# Fitting a helical minibinder to a bacterial lysozyme

How does a small helical protein grip a surface where hydrophobic side chains are scattered among charges and exposed backbone groups? That is the problem at this site on a bacterial lysozyme. Covering the greasy patches also takes water away from their polar neighbours, which then need new partners.

The target sequence is: MRTSQKGIDLIKEFESLHDGDLKKPGLQPKMDPVGIWTEGYGRAMRDDKGNFLKGAGNKAVAEKRATIHTEKEAEDALRQDLAVYENIVAKKINIPITQNQFDALVSHTYNTGGSDGLFKLVNDRAPRASIRDWFLTKYITAQGVKLNGLVRRRKAEADLFFSK

Our starting binder, 73 residues long, is: NRLQREFYARYSREEVRYAFGEAFDYYERYGPGSRAAQRLARLYGKFLRNEELSEEELEALTFLVRFARAADQ

Structure prediction before any mutation:
């Protein structure tokens, strides 16, 4: 099963499109606040050794290595990046699920790396309220700091999971 | 560690905290709840608790301060 457009649109809302040079046609890479060159929907760029591509001195390298210059390319790259997480969900979920449930689980797994607690609740056919509570209350902090963006994202994922 | 003490000799904790604020504002626009925003939050948590930071993490703080200074212009 592959992520549908509903799941893609949810992820796009929370990974936001990057364009680093409004004076050039199309999308260009942009350095994030910690100096990592980023393209498309939040894809961190890497050097030949697999380390993050960092710093203003690497602007020409980032521009040369960039592969995403249109929104279509950005979405195609996102779909490629999701494949690993689609496989995680497919391997971890042992019951039939809807497309919307798959999309929500893929979005959650992409963002969190995967939650065995959530997968267990789904596999056990746990009550709707238990699954919704997991979405709304887990993975909303990082190092003890609640992030409003995570709260909103988990709500959107729960709403998708339970939509028709 | 020595690198971390040298870093805080150049950049006050107050300036670094302000820079985190600017970067969290950036991610509200360019990736609310993104994996990148979470990496920033993990670094912020270590900063708040005065945990030992790696050389790579200290480099990230240097970029962060420069980012915040540029955003003020």

All structures and outcomes here come from computation, and none has been checked at the bench. Each variant is made from the best design so far, the incumbent, and compared with it. Mutations always refer to the binder.

## 1. Y30E

We begin with Y30E, which is predicted to be harmful. In its binder loop, Tyr30 only grazes the target's Lys30 and the stretch from Glu15 to His18. Glutamate forms a salt bridge with that lysine, but the binder loses its links to target Asp32, Arg152 and Phe14 through Tyr27, Glu28 and Pro32. The new charge pair, even with added backbone hydrogen bonds nearby, apparently cannot repay that disturbance.

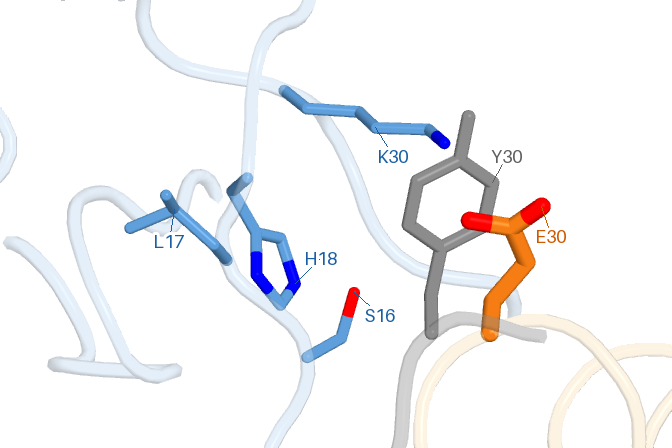
Y30E, with the old side chain in gray, the new one in orange, and target Ser16, Leu17, His18 and Lys30 in blue. Only one of the repeated predictions is pictured each time, with dashes for its possible hydrogen bonds; the description keeps to bonds found in a majority of the models.

## 2. P32G

With P32G, computed binding goes down. The binder's loop proline rests against target Phe14, which glycine hardly reaches. Hydrogen bonds appear nearby, while binder Arg42 and Arg49 let go of target Gln143. Glycine removes both a hydrophobic ring and a backbone restraint, and either could matter.

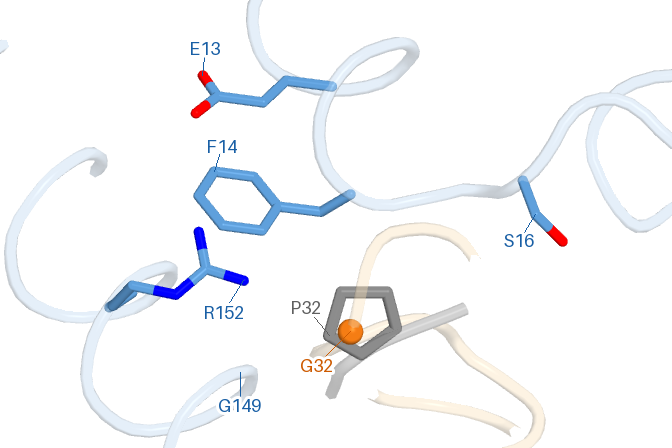
P32G beside target Phe14, Gly149 and Arg152.

## 3. P32A

P32A is also a predicted loss. Alanine only brushes target Phe14, and this time no contact is lost elsewhere. Taken with the glycine variant, this suggests that the proline ring supplies a fit or a loop shape that smaller residues cannot. Pro32 stays in the binder.

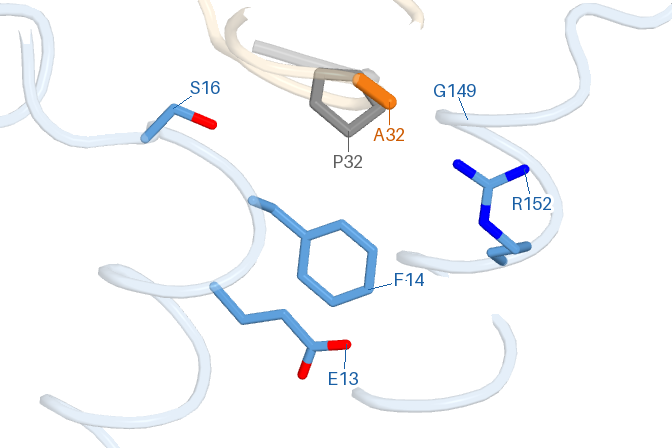
P32A with target Glu13, Phe14, Ser16, Gly149 and Arg152.

## 4. Y27W

Y27W, in the second helix, is predicted to weaken binding. The binder's tyrosine lies against target Pro33 and hydrogen-bonds to Asp32 beside it. Tryptophan also reaches target His18 and Met31, but gives up that hydrogen bond. Binder Ala23 and Tyr26 come off the proline, and Glu28 loses its salt bridge, so the larger ring seems to unsettle its neighbours.

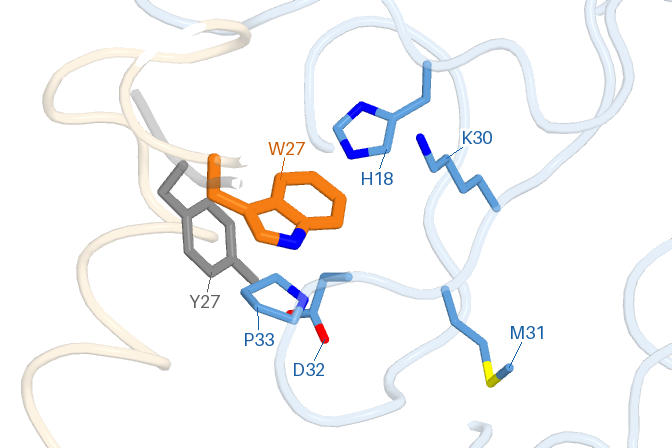
Y27W among target His18, Met31, Asp32 and Pro33.

## 5. E28Y

E28Y brings a large predicted loss. Glu28, in the binder's second helix, forms a salt bridge with target Arg152, which a bulky, neutral tyrosine cannot reproduce. The variant cannot be placed reliably on the target, so we have no new contacts to inspect, and the missing charge pair is only a plausible cause.

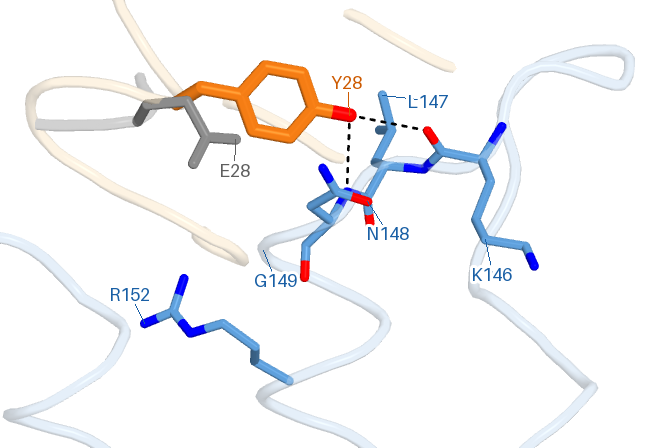
E28Y near target Leu147, Gly149 and Arg152.

## 6. R42L

In the third helix, R42L is predicted to be harmful. The binder's arginine leans on target Gln143, whereas leucine meets the adjacent Ala142. Some packing is gained elsewhere, but binder Pro32 leaves target Phe14. A long side chain with a polar tip may suit the glutamine better than a branched hydrocarbon does.

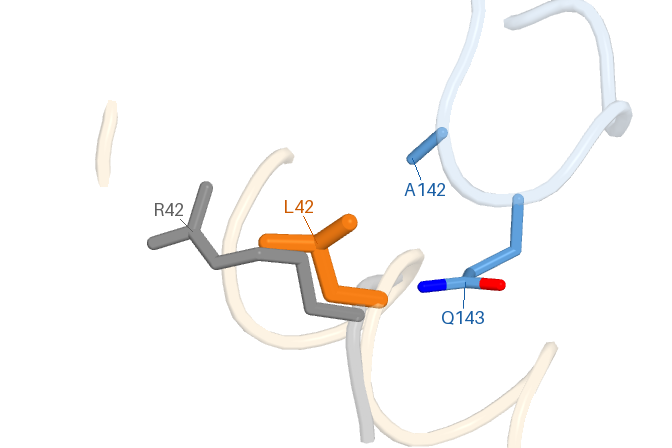
R42L alongside target Ala142 and Gln143.

## 7. F63Y

F63Y is predicted to strengthen binding, and the variant becomes the incumbent. From the fourth helix, either ring covers target Val34, Gly35 and Gly55. The new contacts arise elsewhere: binder Tyr30 meets target His18, and binder Arg39 meets target Phe52. The added hydroxyl shows no hydrogen bond to the target, so it may act by suiting a partly exposed position or subtly reseating the binder.

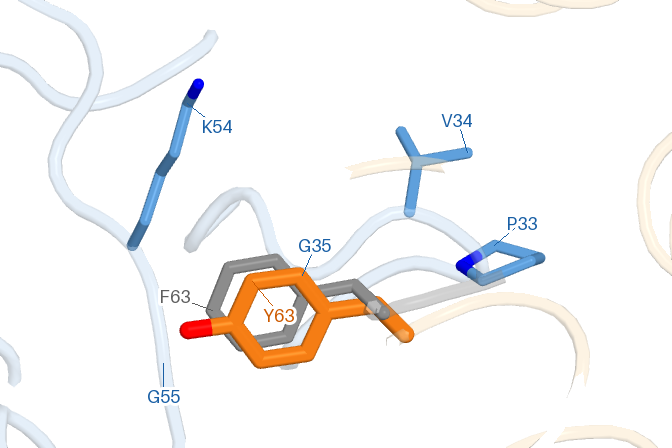
F63Y against target Val34, Gly35, Lys54 and Gly55.

## 8. L40A

Computed binding goes up with L40A, which is carried forward alongside F63Y. Leu40, in the binder's third helix, only skims target Val34, and alanine has no lasting contact at all. Meanwhile, a hydrogen bond forms between the backbones of binder Gly31 and target Glu15. Trimming a side chain that contributes little may let the surrounding interface settle.

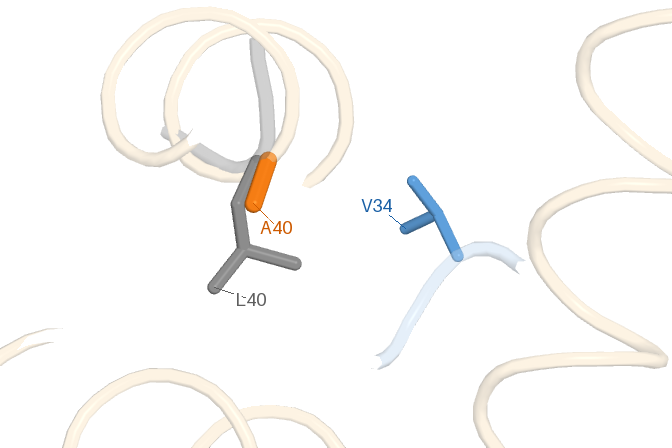
L40A next to target Val34.

## 9. R29E

The charge reversal R29E gives a predicted loss against this new incumbent. At the end of the second helix, either residue keeps a backbone-mediated hydrogen bond with target Ser16. However, binder Tyr30 slips off target His18 and Lys30, and binder Gly31 loses its bond to target Glu15. The cost appears to fall on the adjoining loop.

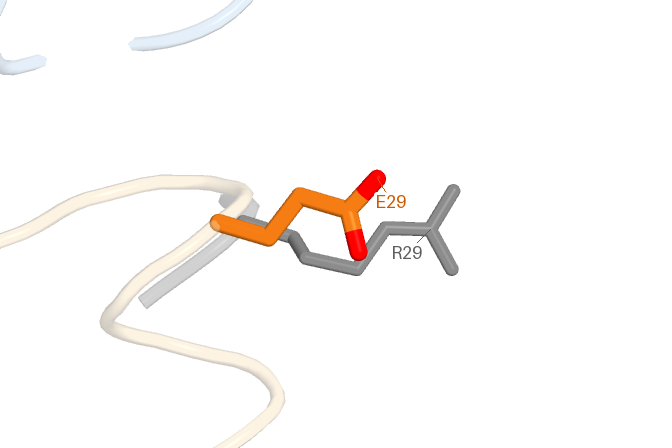
R29E, with no target residue near enough to draw.

## 10. N50G

N50G is predicted to weaken binding. Neither residue at this binder loop position holds onto the target, yet distant contacts change. Binder Arg35 gains target Tyr110, while binder Arg29 and Tyr30 lose contacts with target Ser16, His18 and Lys30. Extra flexibility might shift the helices, but no local contact explains the result.

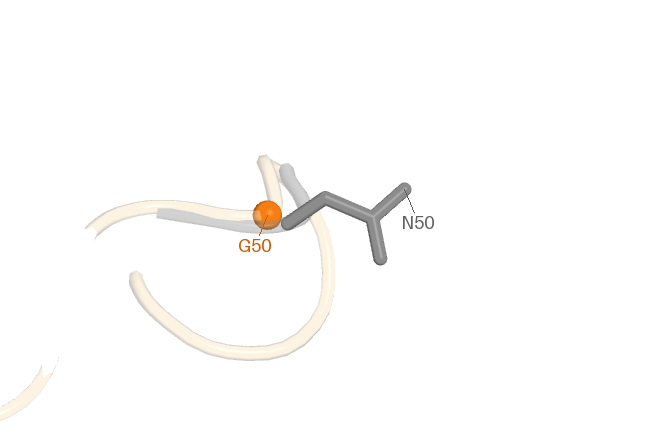
N50G, with no target residue in drawing range.

## 11. E14P

Computed binding drops steeply with E14P. Neither glutamate nor proline makes a sustained target contact here, but the position belongs to the binder's second helix, which supplies much of the interface. Proline lacks the amide hydrogen used in helical bonding and may distort that support. The binder sits differently, with its Ala23 and Tyr26 losing their hold on target Pro33, Lys30 and Asp32.

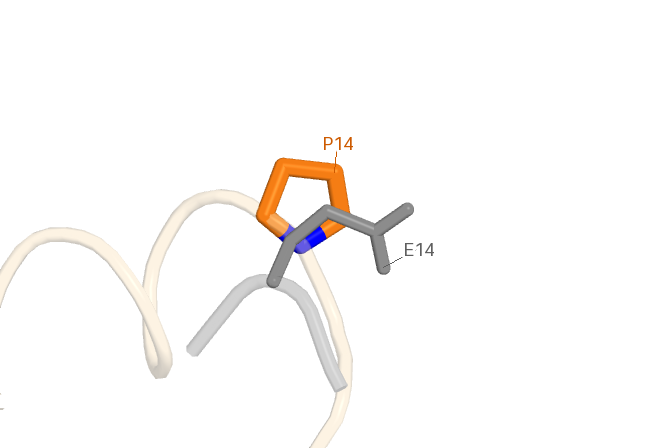
E14P, with the old binder overlaid on the new pose and no target residue close enough to show.

## 12. Y63N

Y63N is predicted to be harmless, but offers no advantage, so the incumbent keeps tyrosine. That ring now spans target Val34, Gly35, Lys54 and Gly55. Asparagine retains the packing on Val34 and Gly35 and adds a hydrogen bond to the valine's backbone. A polar bond apparently compensates for reduced coverage, so an aromatic ring seems optional here.

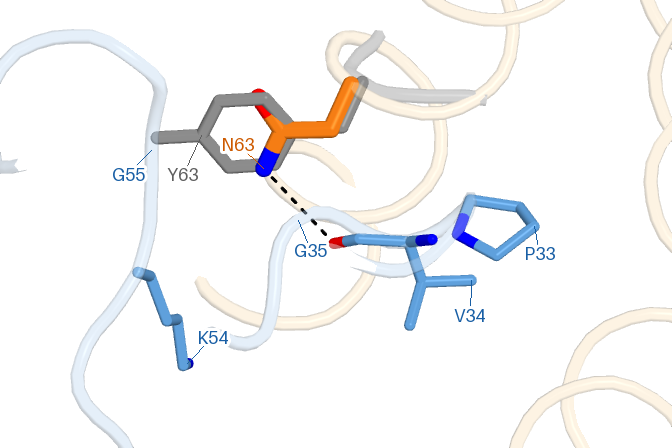
Y63N facing target Val34, Gly35, Lys54 and Gly55.

## 13. E56D

E56D leaves computed binding about level and is not adopted. Glu56, in the binder's fourth helix, forms a salt bridge with target Lys54, which the shorter aspartate scarcely reaches. Binder Glu59 pairs with the same lysine, which may make this bridge dispensable.

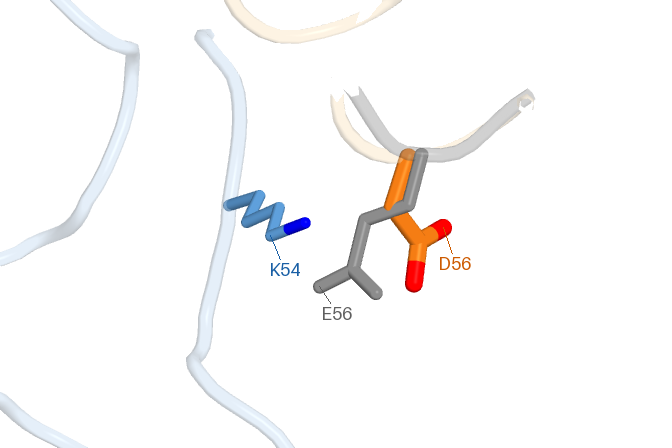
E56D opposite target Lys54.

## 14. A41V

A41V comes out as a predicted loss. In the third helix, the binder's alanine fits against target Val145 and Leu147. Valine keeps these and adds target Ala142, while the backbone bond between binder Gly31 and target Glu15 disappears. Its branched side chain may wedge the surfaces apart, and it is also less comfortable in a helix.

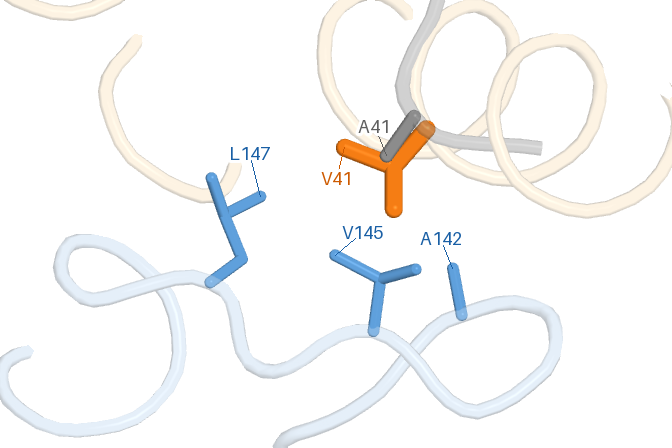
A41V amid target Ala142, Val145 and Leu147.

## 15. F67I

F67I is predicted to be very harmful. Phe67, in the binder's fourth helix, lies against target Pro33. Isoleucine still touches it and adds target Met31, but binder Ala60 leaves target Val34, and binder Gly31 loses its bond to target Glu15. These changes hardly explain so large an effect. Flat aromatic faces pair well with proline rings, and isoleucine probably cannot imitate that fit.

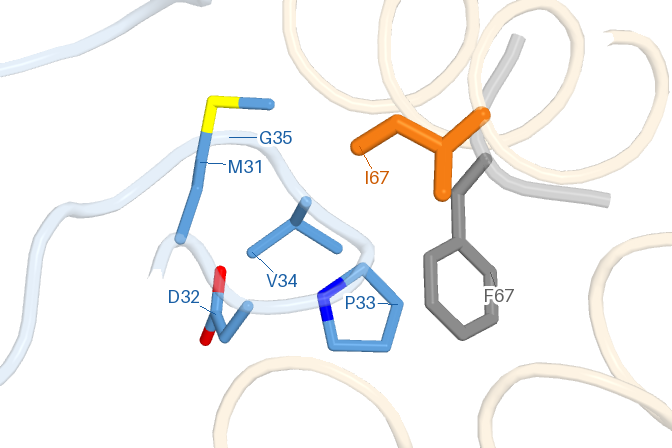
F67I by target Met31, Pro33 and Val34.

## 16. R66A

R66A makes essentially no predicted difference, and the incumbent stands. Neither residue at this fourth-helix position engages the target steadily. The bond from binder Gly31 to target Glu15 vanishes here too, which cautions us against using it alone to explain earlier gains and losses.

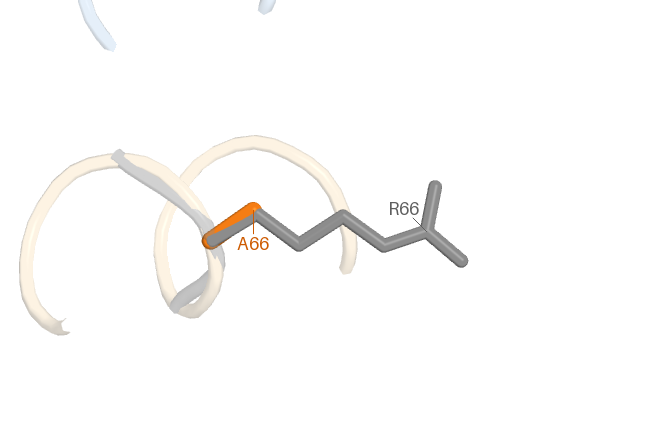
R66A, with no target residue close enough to appear.

## 17. R49S

R49S is predicted to be harmless, though it does not displace the incumbent. From the third helix, the binder's arginine hydrogen-bonds to the backbone of target Gln143, whereas serine makes no stable contact. Binder Glu51 picks up a hydrogen bond to that glutamine, perhaps compensating. Binder Ala60 also leaves target Val34, at no evident cost.

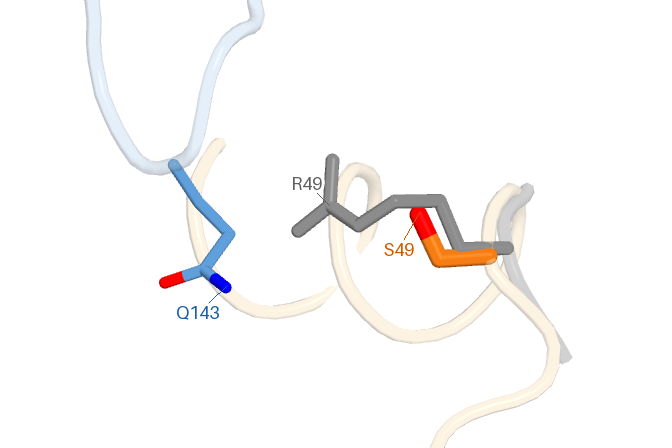
R49S near target Gln143.

## What this target wants from a binder

The best design overall is F63Y+L40A, a large predicted gain over the start, with a confidently modelled interface.

Its sequence is: NRLQREFYARYSREEVRYAFGEAFDYYERYGPGSRAAQRAARLYGKFLRNEELSEEELEALTYLVRFARAADQ

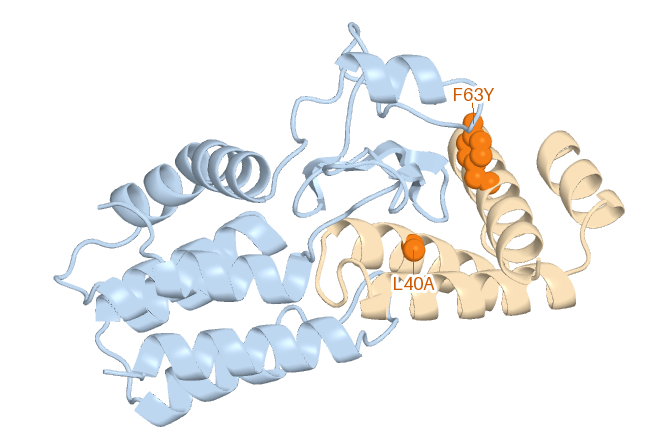
The whole final complex, with the target in pale blue, the binder in pale orange and the F63Y+L40A side chains as orange spheres.

The predictions favor aromatic rings around the target's Pro33, supplied by binder Tyr26, Tyr27 and Phe67, with Tyr27 also hydrogen-bonding to target Asp32. They favor glutamate at binder position 28 facing target Arg152, arginine over glutamate at 29, and a loop in which Tyr30 meets target His18 and Lys30 while binder Pro32 rests on target Phe14.

Along the binder's third helix, the preference is for small residues at 40 and 41, the latter against target Val145 and Leu147, and for arginine over leucine at 42. Binder position 63 appears to suit a side chain that combines packing with a polar group, whether tyrosine or asparagine. Positions 49, 56 and 66 each tolerate the shorter residue tried.

Above all, the predictions argue against replacing the binder's Glu28 with a neutral ring, trading its Phe67 for a branched side chain, or putting proline at position 14 of its second helix. Glycine at loop positions 32 and 50 is also disfavored, as is extra bulk at 27 and 41, even though it touches more of the target.